Editing a nanobody against PemK

The target was the growth inhibitor PemK from Pseudonocardiales. The site had two parts: a proline-rich loop with neighbouring strand residues, and a helix near the C terminus with the short tail that follows it.

The target sequence was: MRRGELWRSPSSIRDRVVLLVTSQTLIDQGVTMLYAVEATADDPGPSLLTIPVLVAGQQHWLNIQRGLTRVYRGNLTESYGMAGPAVLEQLDALLRVALDL

The binder, a nanobody, started as: QVQLQESGGGLVAAGGSLRLSCAASGNNFRLGPMGWYRQAPGKERELVASISGDGTPNYADSVKGRFTISRDNAKNTVYLAMASLKPEDTAVYYCAAIALVYDDSGRPARPPRLYWGQGTQVTVSS

Here is the predicted structure of the unmutated complex.
Amino acid sequence: MRRGELWRSPSSIRDRVVLLVTSQTLIDQGVTMLYAVEATADDPGPSLLTIPVLVAGQQHWLNIQRGLTRVYRGNLTESYGMAGPAVLEQLDALLRVALDL
Amino acid sequence: QVQLQESGGGLVAAGGSLRLSCAASGNNFRLGPMGWYRQAPGKERELVASISGDGTPNYADSVKGRFTISRDNAKNTVYLAMASLKPEDTAVYYCAAIALVYDDSGRPARPPRLYWGQGTQVTVSS
Repeated sequence: MRRGELWRSPSSIRDRVVLLVTSQTLIDQGVTMLYAVEATADDPGPSLLTIPVLVAGQQHWLNIQRGLTRVYRGNLTESYGMAGPAVLEQLDALLRVALDL
Repeated sequence: QVQLQESGGGLVAAGGSLRLSCAASGNNFRLGPMGWYRQAPGKERELVASISGDGTPNYADSVKGRFTISRDNAKNTVYLAMASLKPEDTAVYYCAAIALVYDDSGRPARPPRLYWGQGTQVTVSS
């Protein structure tokens, strides 16, 4: 399990795909609650805070502002692998913009 | 610092076309997402088109099919091709971009920021 990995995260409301953003140090320490960004298949409209990403070959959108969430480690069921380096660079920049860091 | 400068605005008849350009300048920077906002008198500024760093565009429903956003990363420029223009498209159009600025060693010089152009007027006459 790595920062920047896309995971299936089922919930009682809907089946979600999330990209893990919790630091690799905390992930390695076994923390049970992870910060993530939801990836949705719906066209989000224009935004400077969304990032296109492929999930199992299907177009999704990481939504930094609307999709920042927490997930339980134990609820992650399937890995779709790492988002590419270009996606992760954009993600890091947009998280800093959104959180004023 | 990064500076954005719009051009290509003007007066055009309804049904006409215009192409806006926005060039970014500065030292040791890289553009992430870019977009075009517009603001009509008495209205809030709205984002009508955005383009990701990899070139994926998204549009507001009000302009979808009529406007095309594109980018030329070699020129640090974003474009908005506007076709089938309507009087409702009359506004000041603003370029916006998220940019990463680096020092001479290639390390981040400051946090990523949102930058704005000064705006260009588009007027569509009936």

Residues were numbered sequentially along each chain, without an antibody numbering scheme. All structures and changes in binding were computed predictions, not laboratory measurements.

In the starting model, the binder's CDR2 and nearby framework lay along target residues D43 to P52. Binder P33 and I98 met the target's hydrophobic L48 and L94, CDR3 followed the helix out to its tail, and binder R30 formed a salt bridge with target E89. Each design was made by editing the reference, meaning the best binder so far, and was compared with it.

The first edit was R113I, in CDR3, where the arginine only grazed target V97. Predicted affinity decreased, and the edit was dropped. Isoleucine made no more of V97 than arginine had. Elsewhere, binder N58 gained a hydrogen bond while binder K64 lost its salt bridge to target D43, but the contacts gave no clear cause.

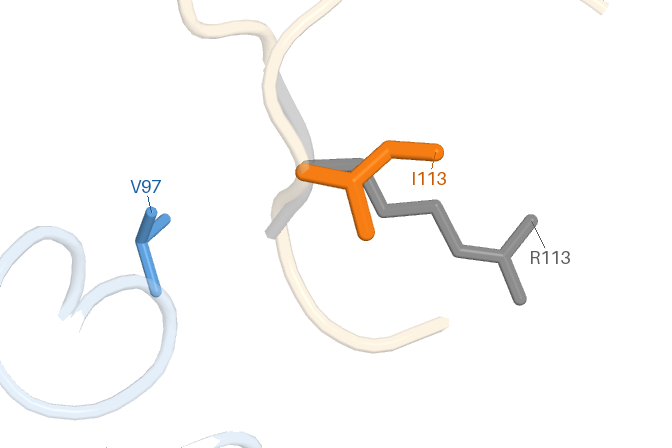
R113I beside target V97, with the old side chain in gray, the new one in orange and the target in blue. Dashes in these pictures mark polar contacts in a single prediction; the text counts only contacts that most of the models share.

Next came S52F and Y59R, both in CDR2. The serine rested against target P52, and the tyrosine brushed target G45 and P46. This design underperformed in silico and was set aside. It could not be placed reliably on the target, so its contacts were unknown. A phenyl ring may have been too bulky beside P52, although this pair alone could not show that.

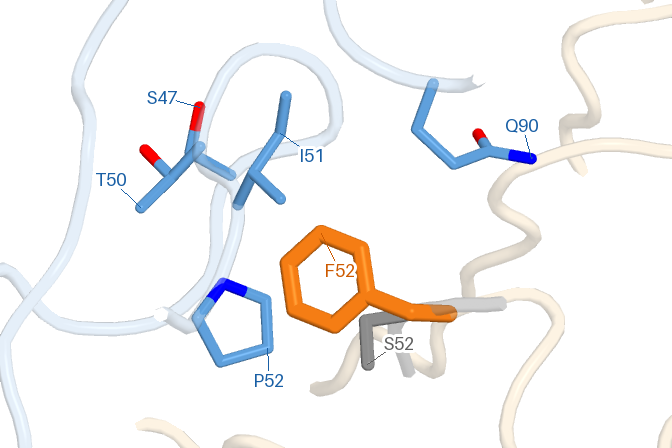
S52F among target S47, T50, I51, P52 and Q90.

S52I was then paired with P112L, changing the same serine and a CDR3 proline that sat against A93 and R96 of the target helix. Predicted binding was greatly reduced, and neither edit was kept. Again, no dependable model of the complex emerged. Crowding by the branched isoleucine and loss of the proline's backbone constraint were both plausible causes.

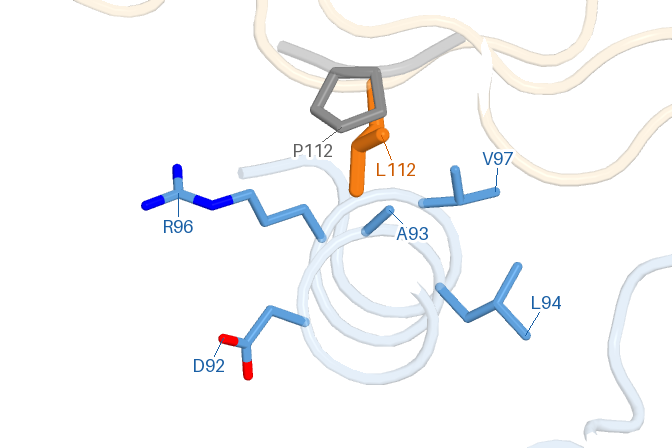
P112L and the target helix around A93, R96 and V97.

G32L added a side chain in CDR1, at a glycine that had no consistent contact with the target. Predicted affinity increased, and this design became the reference. The leucine lay against target Q90, and binder L100 reached target E89, though some contacts with the target loop were lost. The likely gain was that leucine covered helix surface that glycine had left open, since even glutamine offers methylene groups to lean on.

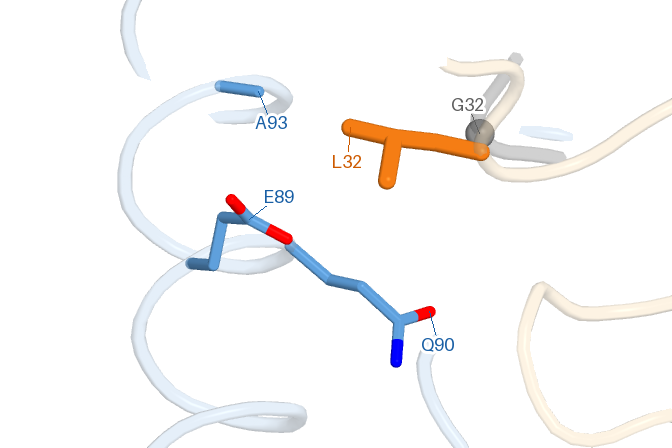
G32L near target E89, Q90 and A93.

G35E changed another CDR1 glycine, this one in marginal contact with target L48. Predicted affinity decreased sharply, so the glycine stayed. The binder's placement was too uncertain to read contacts from. Presumably a long, charged side chain was a poor fit so close to a hydrophobic leucine.

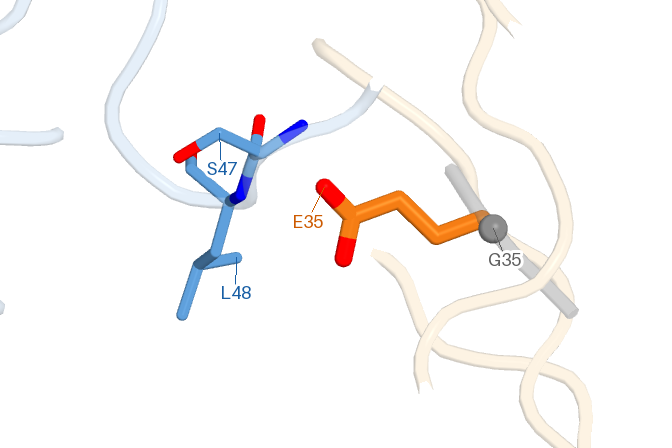
G35E next to target S47 and L48.

The next design combined G53L in CDR2 with I98Y in CDR3. The glycine skimmed target Q90, and the isoleucine contacted target L94 and V97. Predicted binding was improved, and both edits joined G32L in the reference. Binder L53 lay across target A86, E89 and Q90, with a hydrogen bond from its backbone to Q90. Binder Y98 kept the isoleucine's partners and added target L48 and L49, its ring spanning the hydrophobic surface between loop and helix. Either edit, or both, could have supplied the gain.

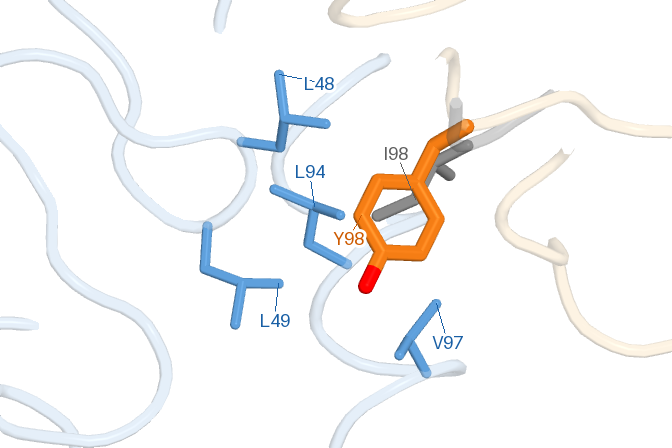
I98Y with target L48, L49, L94 and V97.

P108R replaced a CDR3 proline that scarcely reached target R96. Predicted binding was essentially unchanged, and the edit was not carried forward. The new arginine lay against R96, bringing positive charges together, so the added contact and the repulsion may have cancelled.

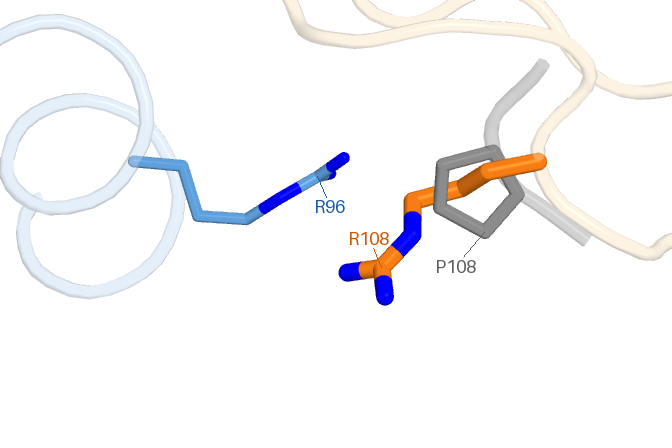
P108R beside target R96.

S50G and Y59A shortened two CDR2 residues. The serine contacted target P46 and hydrogen-bonded to the backbone of target S47, while the tyrosine lay at the fringe of target G45 and P46. Predicted affinity decreased, and the reference stood. Glycine retained only a faint contact with target L48, and alanine one with P46. Loss of the serine's hydrogen bond was a reasonable explanation, though the edits were not separated.

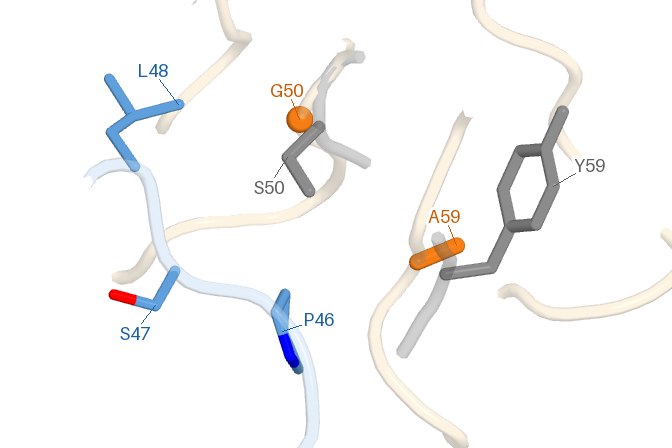
S50G and Y59A along target P46, S47 and L48.

G35N came with Y98M, altering the glycine near target L48 and the tyrosine that spanned target L48, L49, L94 and V97. The design underperformed badly in silico and was discarded. Methionine held L94 and V97 but neither loop leucine, and asparagine hardly engaged L48. Binder P33 and Y37 also lost L48, and binder S50 lost its hydrogen bond. The hold on the target loop appeared to have loosened, through either edit or both.

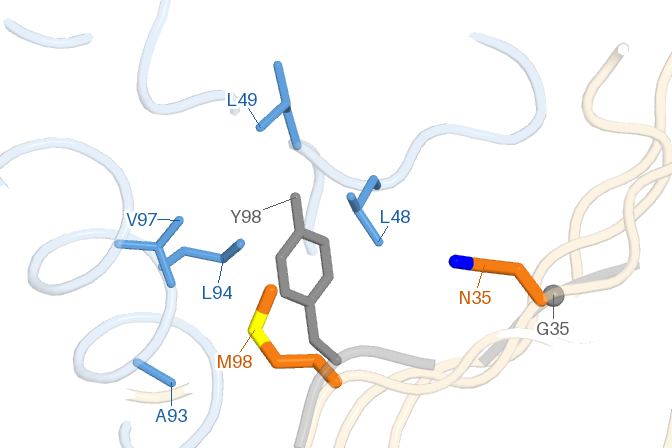
Y98M and G35N with target L48, L49, A93, L94 and V97.

R110D reversed a charge in CDR3, at a residue whose backbone hydrogen-bonded to target R96. Predicted affinity stayed about level, and arginine was retained. Aspartate made the same bond, which suggested that the main chain did the work here. No salt bridge appeared, despite the now opposite charges.

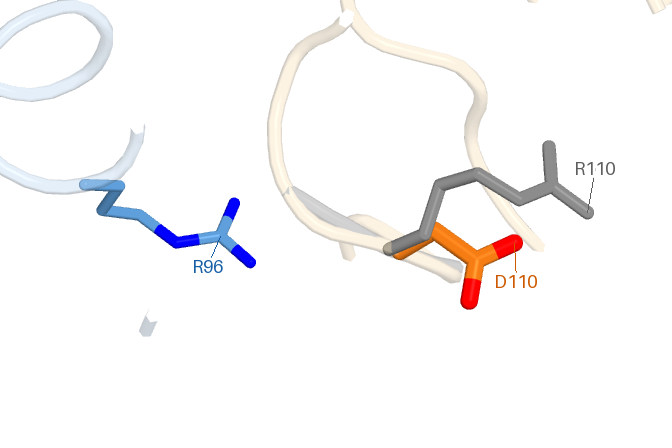
R110D near target R96.

In CDR2, T56I replaced a threonine that leaned on target P52. This design outperformed the reference in silico and took its place. Isoleucine kept that contact, and binder D54 now met target A86. Both side chains branch at the beta carbon, so the edit probably preserved the local shape while offering the proline ring a more hydrophobic partner.

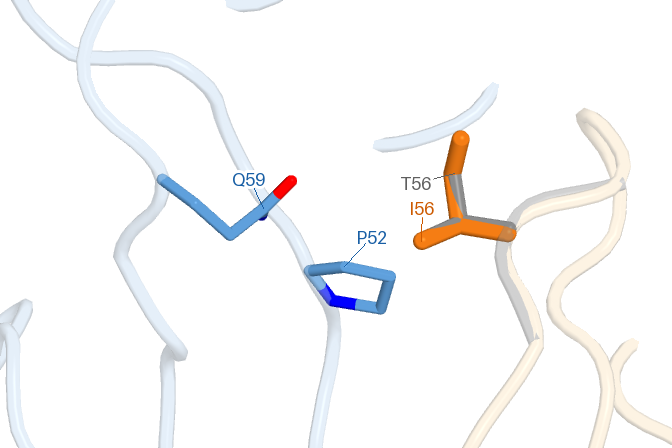
T56I with target P52 and Q59.

Y59R was then made alone, at the tyrosine bordering target G45 and P46. There was no appreciable change in predicted binding, and the edit was not adopted. Arginine likewise only brushed P46. This pointed to S52F as the likelier problem in the earlier pair, although the reference had changed since then.

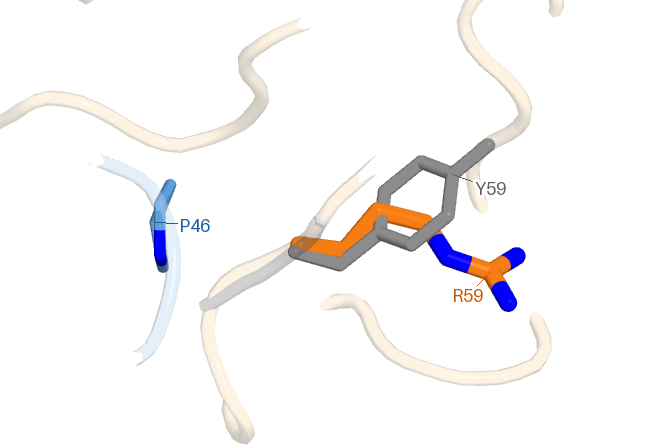
Y59R beside target P46.

N58D altered a CDR2 asparagine that rested on target G45 and P46 and hydrogen-bonded to target D43 and the G45 backbone. Predicted binding was about the same, and the reference kept its asparagine. Aspartate stayed against G45 and P46, but lost the hydrogen bonds and put a negative charge near D43. Fitting against the loop may therefore have mattered more than those polar bonds.

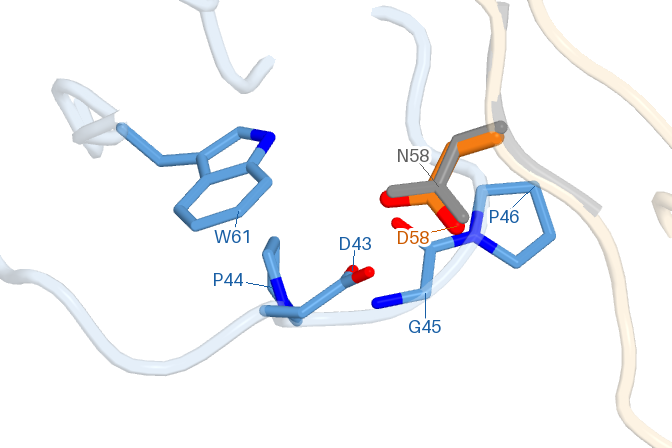
N58D among target D43, P44, G45, P46 and W61.

L53I and L100F were made together. The CDR2 leucine covered target A86, E89 and Q90, while the CDR3 leucine by now made only glancing contact with target R96. Predicted binding was reduced, and both leucines stayed. Isoleucine kept the backbone hydrogen bond to Q90 but lost A86, and phenylalanine settled against target A93 and R96. The altered branching at 53 or the bulk at 100 may have cost more than the new contacts returned.

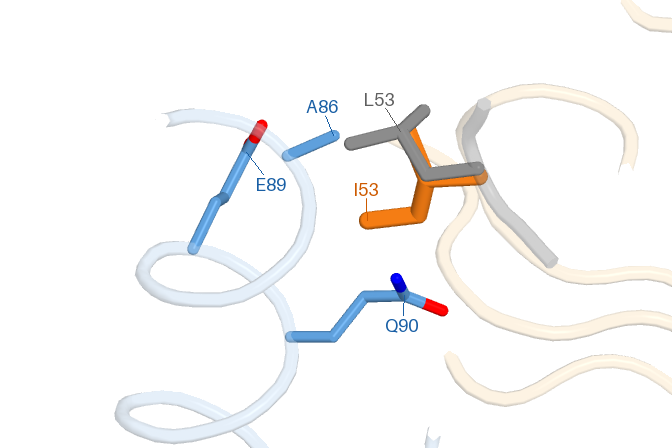
L53I facing target A86, E89 and Q90.

R30S was combined with Y98I, which restored the starting residue at 98. The CDR1 arginine formed the salt bridge to target E89, and the tyrosine contacted target L48, L49, L94 and V97. The pair underperformed in silico and was not kept. Serine had no lasting contact with the target, isoleucine fell short of L49, and binder L53 lost target A86. Both the missing charge pair and the smaller hydrophobic side chain could have contributed.

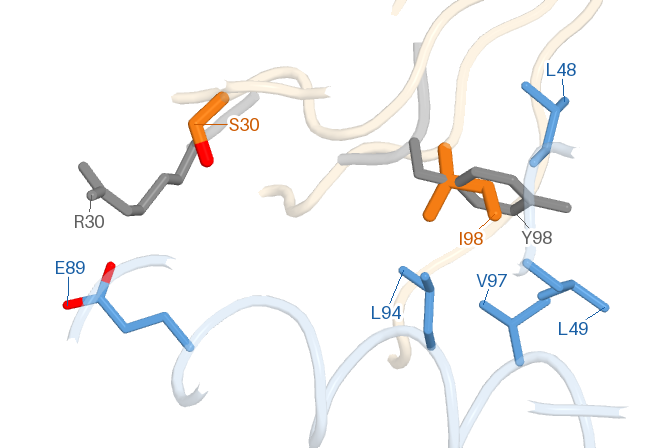
Y98I and R30S with target L48, L49, E89, L94 and V97.

P112H exchanged the CDR3 proline that now nestled against target A93, R96 and V97. A large decrease in predicted affinity followed, and the proline was retained. Histidine hydrogen-bonded to the backbone of target R96 and L101 and engaged target D100, but left A93. Contacts also shifted as far away as CDR1. The new bonds apparently could not make up for a compact, rigid ring seated on the helix.

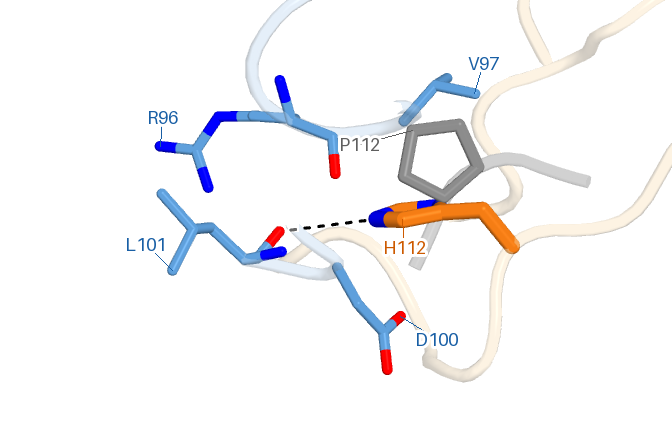
P112H near target R96, V97, D100 and L101, with the old binder laid onto the new pose.

Another design joined L32V with N58K. The leucine at this stage lay against target E89, and the asparagine made its hydrogen bonds to target D43 and G45. Predicted binding was much reduced, leaving the reference in place. Valine contacted target Q90 and A93 instead, while lysine formed a salt bridge with D43. That attractive pairing was evidently not enough, but whether the shorter residue at 32 or the longer one at 58 did the harm remained unresolved.

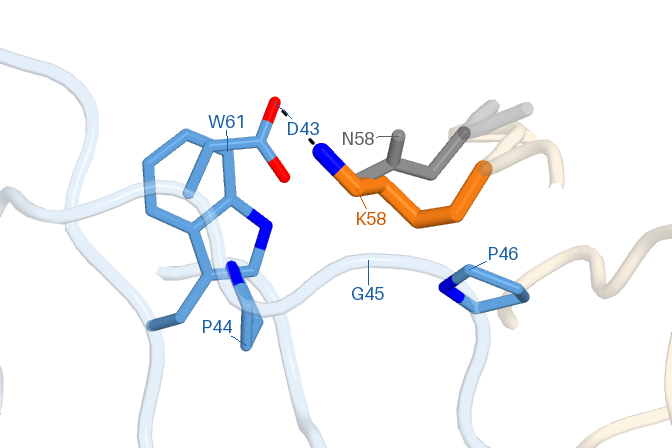
N58K among target D43, P44, G45, P46 and W61.

S50F and Y59W placed large aromatic residues in CDR2. The serine sat against target P46 and S47, bonded to the S47 backbone, and the tyrosine just reached target G45 and P46. In silico, the design underperformed by a wide margin and was dropped. Phenylalanine extended to target L48 and P52 but could not make the hydrogen bond, and tryptophan remained peripheral. As with S50G, this was consistent with a need for a small hydrogen-bonding residue, though position 59 changed both times.

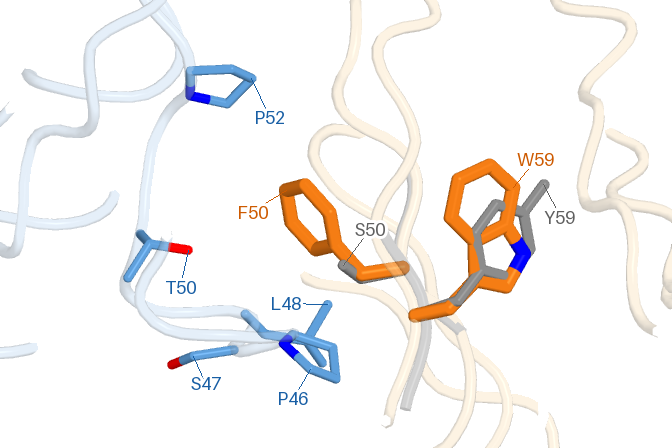
S50F and Y59W along target P46, S47, L48, T50 and P52.

R30W and S52N replaced the arginine paired with target E89 and the serine beside target P52. Predicted affinity decreased steeply, and neither edit was adopted. Tryptophan lost the salt bridge and hardly met E89, while asparagine still contacted P52. Binder L32, P33 and L53 also gave up contacts on the target helix. The lost charge pair, crowding at 52, or both may have been responsible.

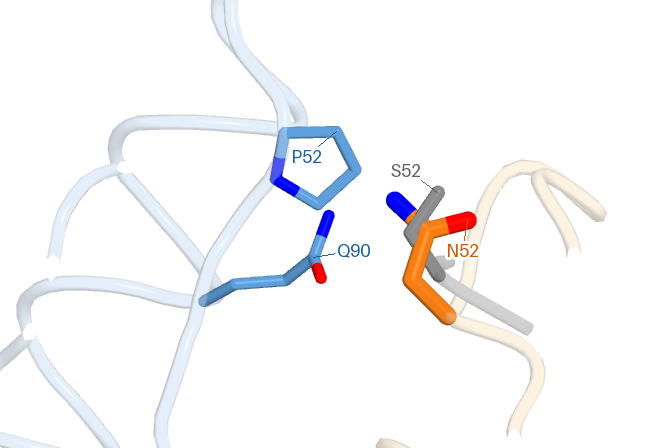
S52N with target P52 and Q90.

The best design overall carried G32L, G53L, T56I and I98Y. It far outperformed the starting nanobody in silico, and its interface was predicted with confidence.

Its sequence was: QVQLQESGGGLVAAGGSLRLSCAASGNNFRLLPMGWYRQAPGKERELVASISLDGIPNYADSVKGRFTISRDNAKNTVYLAMASLKPEDTAVYYCAAYALVYDDSGRPARPPRLYWGQGTQVTVSS

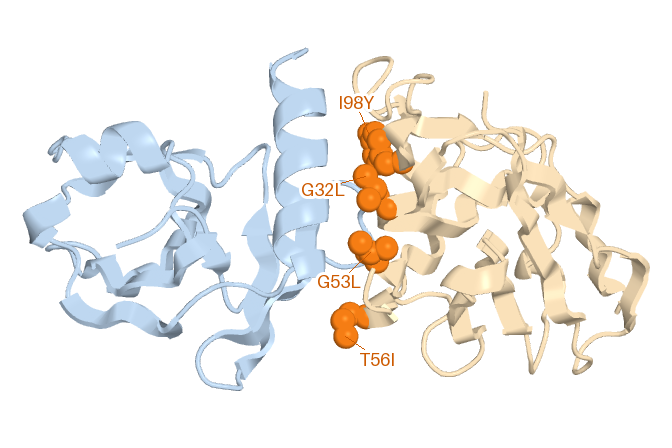
The whole final complex, with the target in pale blue, the binder in pale orange and the side chains that differ from the start as orange spheres.

So what did this target want from a binder? The predictions favored hydrophobic side chains added where there was surface to cover: leucine at binder position 32 against the target helix, and isoleucine at 56 against target P52. They also favored, as a pair, leucine at 53 over target A86, E89 and Q90 and tyrosine at 98 across target L48, L49, L94 and V97.

Around these, the favored binder kept proline at 112 on the helix and glycine at 35 near target L48. On the less direct evidence of paired edits, it also kept arginine at 30 opposite target E89, and small serines at 50 and 52, the first bonded to the target loop's backbone. Binder positions 58, 59, 108 and 110 each tolerated a change of charge without predicted benefit. The predictions argued against bulk at 35, 50 and 52, against replacing the proline at 112, and against assuming that a new hydrogen bond or salt bridge would compensate for a poorer fit.